Minibinder design against SsrA-binding protein

The target is SsrA-binding protein: MAKHSDPNSKLIAENRRARFDYFIEEEIEAGIMLLGSEVKSLRQGGSNIGESYASVEEGELWLINGYIAPYLQAKTWGHEERRKRKLLVSRRELARLWTATAREGMTIVPIRMYFNDRGIVKLKIGIAKGKKLSDKRETSAKRDWSREKQRLLKQNS

The starting design is a 75-residue minibinder: DEDVDLAVDMIFDEYDDPRDFFEDFGIDVDVSDLDEDELRDKIREVLSEDGELYREGDYLVFQYDGVAIAFPLSQ

Folding the sequences together gives this model.
Amino acid sequence: MAKHSDPNSKLIAENRRARFDYFIEEEIEAGIMLLGSEVKSLRQGGSNIGESYASVEEGELWLINGYIAPYLQAKTWGHEERRKRKLLVSRRELARLWTATAREGMTIVPIRMYFNDRGIVKLKIGIAKGKKLSDKRETSAKRDWSREKQRLLKQNS
Amino acid sequence: DEDVDLAVDMIFDEYDDPRDFFEDFGIDVDVSDLDEDELRDKIREVLSEDGELYREGDYLVFQYDGVAIAFPLSQ
Repeated sequence: MAKHSDPNSKLIAENRRARFDYFIEEEIEAGIMLLGSEVKSLRQGGSNIGESYASVEEGELWLINGYIAPYLQAKTWGHEERRKRKLLVSRRELARLWTATAREGMTIVPIRMYFNDRGIVKLKIGIAKGKKLSDKRETSAKRDWSREKQRLLKQNS
Repeated sequence: DEDVDLAVDMIFDEYDDPRDFFEDFGIDVDVSDLDEDELRDKIREVLSEDGELYREGDYLVFQYDGVAIAFPLSQ
């Protein structure tokens, strides 16, 4: 039995606006190709993905503009804080992500970065549609309707 | 394999304690009592048998269980 989505995993960074700005239709757990200095920095908790996005480019998946704080004790090389980083998914997942972005007009949004239960850095990404003005009004109306429906049910029960 | 030998050397250069390599990849093996030669042999075994070691651009990359760490190649 796999426990890879353990709720006790250690959060590194969260994109708190992802669900406000997007309808998230699918979630995929990805690995990240990191430099050694970046792994050390992440263990100190220095990351931000709130301004980042993911993109399929030339048959590979990339995290763009993700922030990892510099690791000042690097013995050989440090890292550029917002360098482009390769994301690691299965070939089937990559094909799905490509189709979603290239053919279905969707986007790939980072949701959260964390250490899993084995101490490995992972990034949860979502295949998502941006919320247009009309979509945001529909979402608000559904929320208002749900509250009003609850009030009506209470009165009539 | 020359890339395996290179990666072992780079791990020893990069890490203050090369045992931390196993933690970074979540490899559950007891290395606390290994001397340096034994540790080098264990790292070599992991690099060659348990994961994927490959070159990408100016980096030597080790990938294991969906995580990858890149080591810059010296010129």

All structures and effects on binding described here come from computed models of the complex, not from measurements.

The first mutant changes binder Asp13 to Lys and ranks lower than the starting design. Asp13, in the first helix, makes a backbone hydrogen bond to target Lys75. With lysine here the binder cannot be placed reliably, so repulsion from the target's nearby positive charges is only a possible explanation.

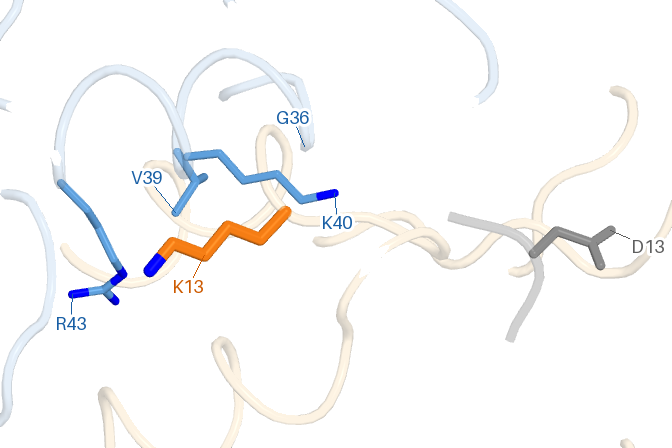
Asp13 to Lys, overlaid on the earlier pose, with the old side chain in gray, the new in orange and target Gly36, Val39, Lys40 and Arg43 in blue. The close-ups each come from a single predicted structure, whose polar contacts are dashed; the text goes by what most predictions agree on, which may be fewer bonds.

Changing binder Glu14 to Lys is predicted to weaken binding. This first-helix glutamate hydrogen bonds to target Thr76 and has a backbone hydrogen bond to target Lys40. The mutant's pose is uncertain, but a positive charge plausibly suits the surroundings of Lys40 less well. The starting design remains the current lead.

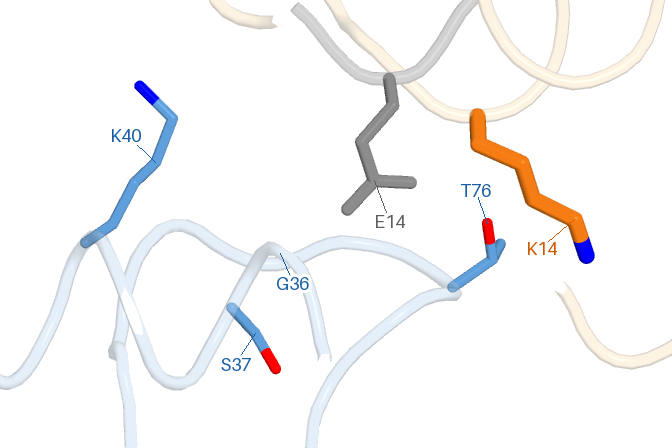
Glu14 to Lys, with target Gly36, Ser37, Lys40 and Thr76.

The next mutant pairs Phe25 to Met with Val67 to Ala, and predicted binding is much stronger. In the second helix, residue 25 only grazes target Ile120 before and after, while in the third strand, Ala67 rests against Ile120 as valine did. Binder Ile69 loses its packing with target Val39. These contacts do not explain the gain, and neither change can be credited alone. Both enter the current lead.

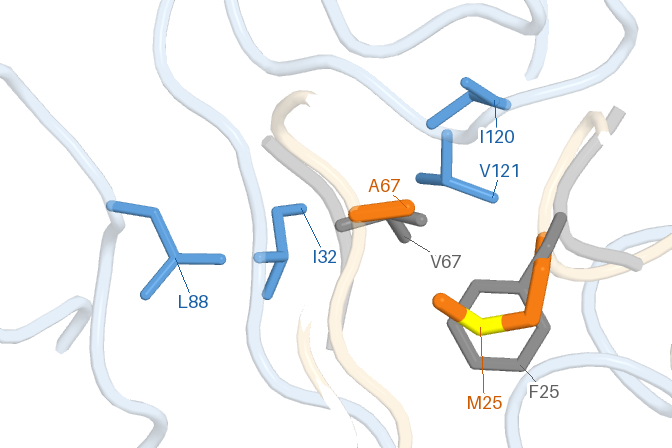
Phe25 to Met and Val67 to Ala, with target Ile32, Leu88, Ile120 and Val121.

Reverting Met25 to Phe and Ala67 to Val while changing Gln63 to Glu is computed to be unfavorable. Gln63, in the binder's second strand, lies against target Leu88, whereas glutamate finds no lasting partner. Binder Ile69 regains target Val39, but binder Pro72 loses target Leu35. Undoing the previous gain could be enough to account for the drop, so the effect of Glu63 is unclear.

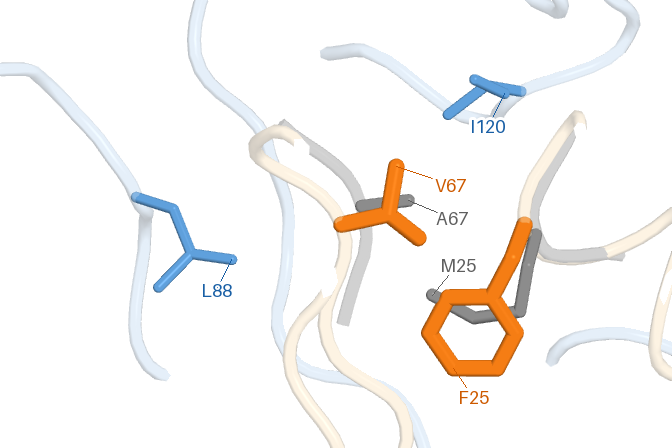
Met25 to Phe and Ala67 to Val, with target Leu88 and Ile120.

Together, Gly26 to Glu and Gln63 to Trp are predicted to destabilize the complex greatly. The binder's loop glycine sits at the fringe of target Arg118 and Ile120, and Gln63 meets target Leu88. No dependable pose emerges for the mutant. The loop may need glycine's backbone freedom, or tryptophan may be too large beside Leu88.

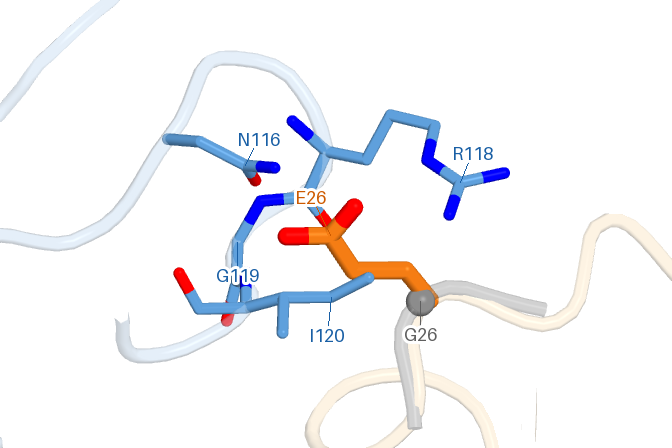
Gly26 to Glu, overlaid on the earlier pose, with target Asn116, Arg118, Gly119 and Ile120.

A mutant combining Asp24 to Thr, Gly26 to Glu and Ala70 to Phe ranks far lower. In the current lead, Asp24 of the second helix touches target Val39 and forms a salt bridge with target Arg43. Ala70, in the third strand, contacts target Met33 and pairs with the backbone of target Leu34. The new arrangement is unresolved, leaving the lost charge, the replaced glycine and the bulky ring all as possible causes.

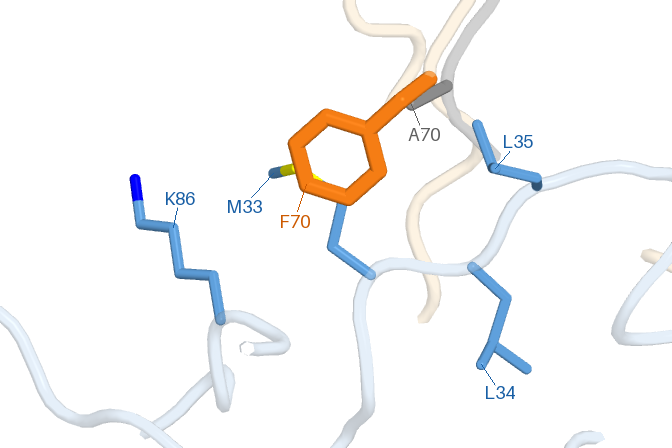
Ala70 to Phe, overlaid on the earlier pose, with target Met33, Leu34, Leu35 and Lys86.

Changing Gln75 to Met at the binder's C terminus leaves predicted binding about the same. Glutamine only brushes target Trp77, and methionine makes no persistent contact, so there seems to be little to lose. The change is not kept.

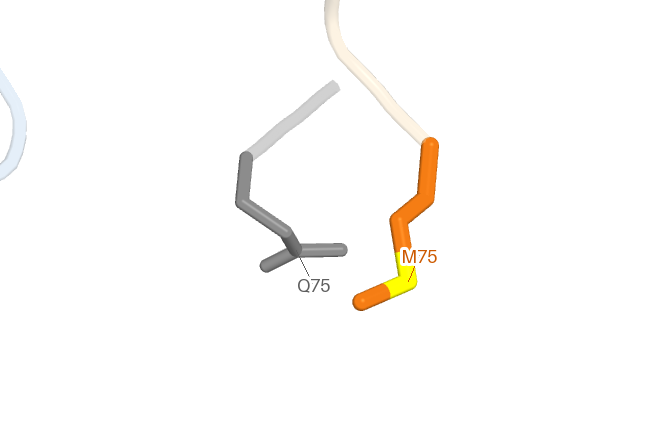
Gln75 to Met, with the old binder overlaid on the new pose and no target residue near enough to draw.

Ala70 to Leu is predicted to strengthen binding. The binder keeps its backbone hydrogen bond to target Leu34, and the longer side chain extends its packing from target Met33 to Leu34 and Leu35. Covering more of this hydrophobic stretch probably outweighs the loss of a backbone hydrogen bond between binder Tyr15 and target Lys75. Leu70 joins the current lead.

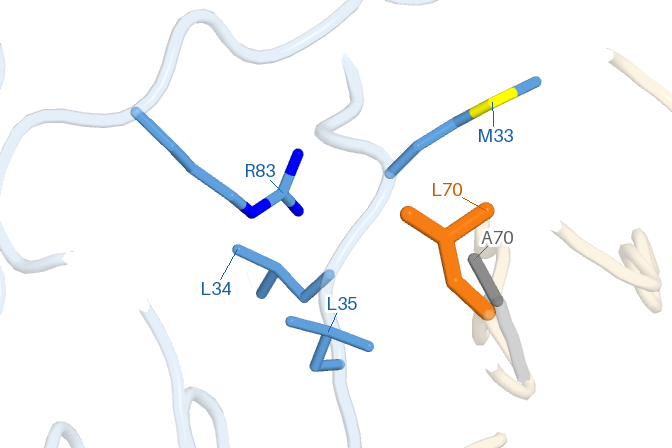
Ala70 to Leu, with target Met33, Leu34, Leu35 and Arg83.

In the binder's first helix, Met10 to Lys is computed to be favorable. Methionine lies against target Trp77, while lysine has no stable contact with the target, so the contacts do not account for the improvement. Lysine generally suits a solvent-exposed position, which may play a part. The change is carried forward.

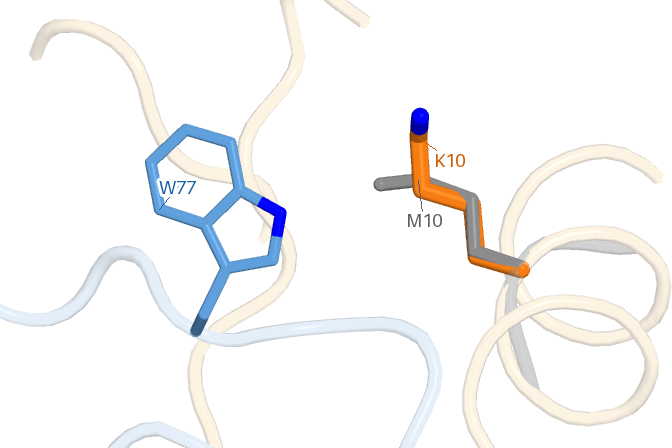
Met10 to Lys, with target Trp77.

The mutant with Asp20 to Glu ranks about level with the current lead and is set aside. The salt bridge from this second-helix position to target Lys40 fades to a marginal contact, and binder Glu23 stops packing against target Arg43. Keeping a negative charge nearby may compensate, or this bridge may simply contribute little.

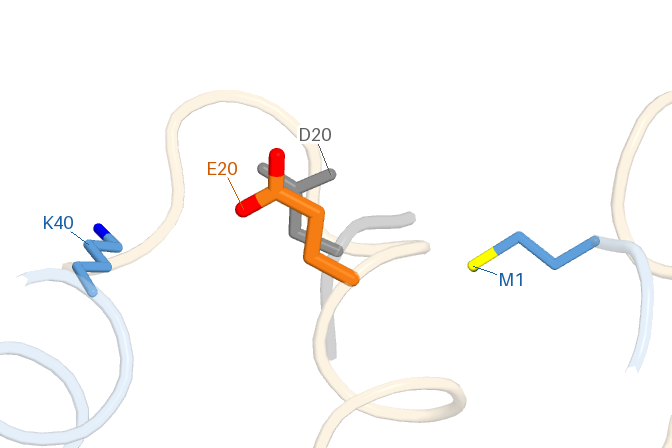
Asp20 to Glu, with target Met1 and Lys40.

With Val61 to Tyr, predicted binding is much weaker. Valine, in the binder's second strand, nestles against target Met33, and the mutant has no well-defined position on the target. A likely reading is that the space beside Met33 takes a compact hydrophobic side chain but not a large ring with a polar tip.

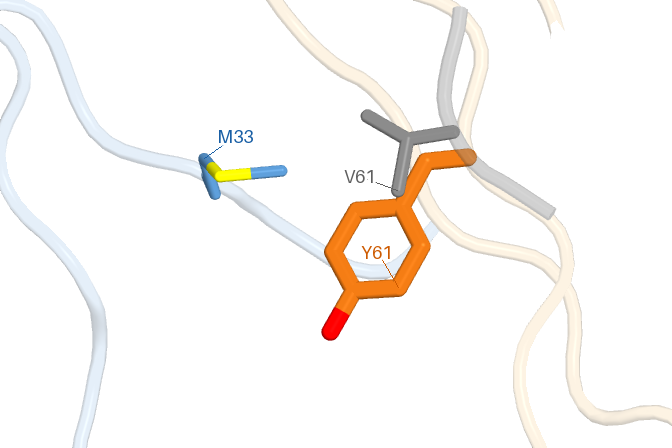
Val61 to Tyr, with target Met33.

Glu14 to Gln, Asp20 to Leu and Ala67 to Met are together computed to be roughly neutral. Binder residue 14 trades glancing contacts with target Lys75 and Thr76 for packing against Trp77. Leu20 gives up the salt bridge to target Lys40, and Met67 stays on target Ile120. Elsewhere, binder Asp65 gains a backbone hydrogen bond to target Arg118 and binder Ile69 meets target Gly36, while binder Glu23 and Gln63 lose target Arg43 and Leu88, respectively. Gains and losses may cancel, and the current lead is unchanged.

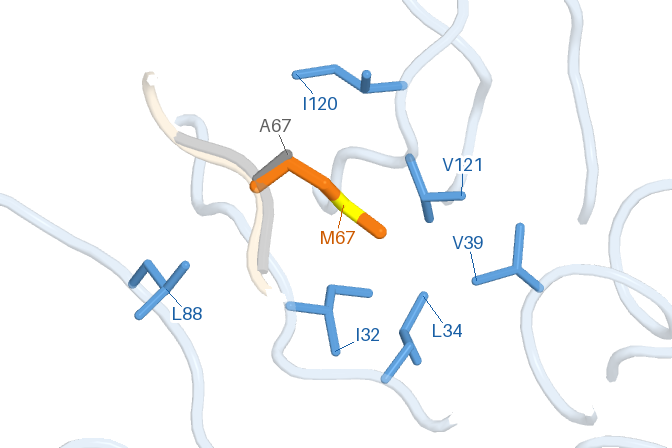
Ala67 to Met, with target Ile32, Leu34, Val39, Leu88, Ile120 and Val121.

Changing binder Asp13 to Lys, Leu34 to Tyr and Ile69 to Leu is predicted to stabilize the complex. Asp13 by now only skims target Lys75, and Lys13 packs against target Thr76. The binder's loop residue 34 has no regular target contact in either form. Leu69, in the third strand, keeps light contacts with target Leu34, Gly36 and Val39 and adds one with Leu35. Since Lys13 alone is unfavorable in the starting design, either its effect depends on context or the other changes outweigh it. All three pass into the current lead.

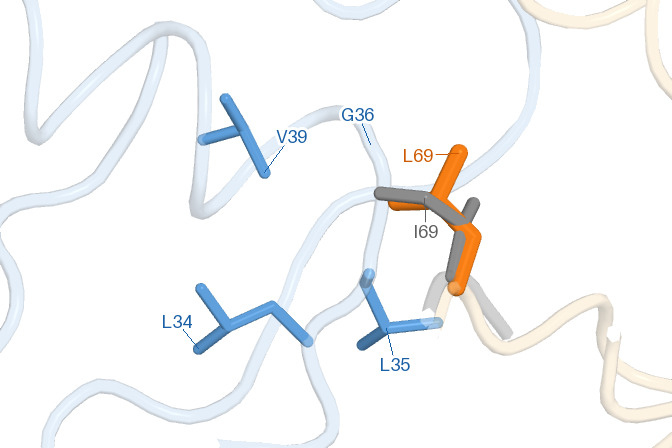
Ile69 to Leu, with target Leu34, Leu35, Gly36 and Val39.

Asp24 to Asn makes little difference to predicted binding. Asparagine still rests on target Val39 and replaces the salt bridge to target Arg43 with a hydrogen bond, suggesting that a neutral polar group can serve here. Binder Tyr15 gains packing with target Gly36 and binder Asp16 a hydrogen bond to target Tyr71, while binder Pro72 and Gln75 come away from target Trp77. The current lead keeps Asp24.

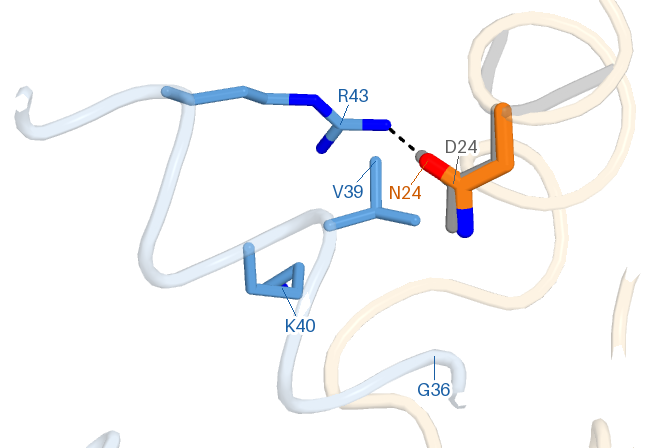
Asp24 to Asn, with target Gly36, Val39, Lys40 and Arg43.

In the binder's third strand, Ala68 to Val is predicted to weaken binding sharply. Alanine contacts target Met33 and forms a backbone-to-backbone hydrogen bond with target Leu34. Valine keeps Met33 and reaches target Leu88, but the hydrogen bond disappears, as does the contact between binder Gln63 and Leu88. The branched side chain probably props the two backbones apart.

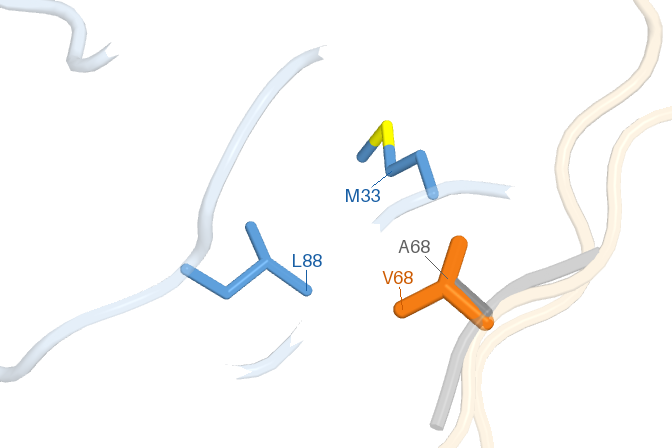
Ala68 to Val, with target Met33 and Leu88.

The mutant carrying Phe71 to Val ranks lower. Phenylalanine, also in the binder's third strand, makes only faint contact with target Trp77, and valine has no consistent target contact. So small a loss hardly explains the result, and the ring may instead help support the binder's own fold.

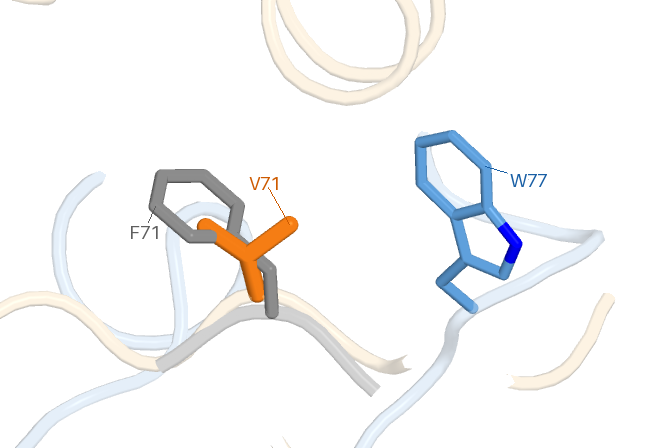
Phe71 to Val, with target Trp77.

The best design overall ranks far higher than the start and has a confidently predicted interface. It carries Met10 to Lys, Asp13 to Lys, Phe25 to Met, Leu34 to Tyr, Val67 to Ala, Ile69 to Leu and Ala70 to Leu.

Its sequence is: DEDVDLAVDKIFKEYDDPRDFFEDMGIDVDVSDYDEDELRDKIREVLSEDGELYREGDYLVFQYDGAALLFPLSQ

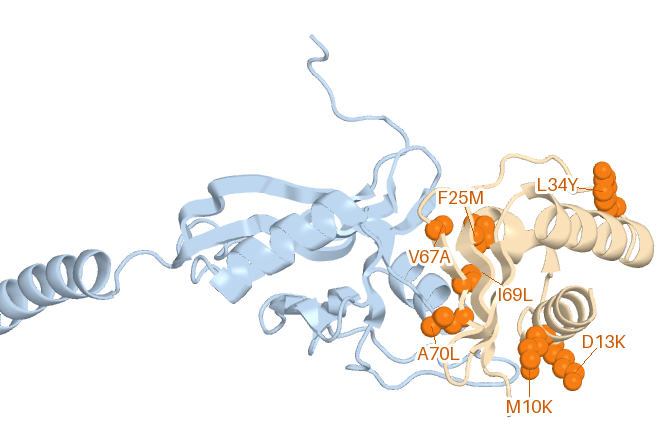
The final complex, with the target in pale blue, the binder in pale orange and side chains that differ from the start as orange spheres.

The predictions favor a binder whose third strand pairs with the backbone of target Leu34 through positions 68 and 70, surrounded by hydrophobic side chains of well-matched size. That means a small alanine at 68, a leucine at 70 to cover target Met33 through Leu35, and a compact valine at 61 beside Met33. Position 67, against target Ile120, appears more tolerant: alanine paired with Met25 is favored, yet methionine also fits in a combined mutant. Binder Gln63 on target Leu88 and binder Pro72 on target Leu35 and Trp77 extend the packing.

Around this center, the models place acidic binder residues opposite basic target residues: Asp20 with Lys40, Glu23 and Asp24 with Arg43, Glu56 with Lys86, and Asp65 with Arg118. Binder Glu14 hydrogen bonds to the backbone of target Gly36 and Ser37. The salt bridge at either 20 or 24 can be given up at little predicted cost. The changes to avoid are a large ring at binder position 61, branching at 68, lysine at 14 and trimming Phe71 to valine. Gly26 is also worth keeping, although the evidence against replacing it comes only from combined changes.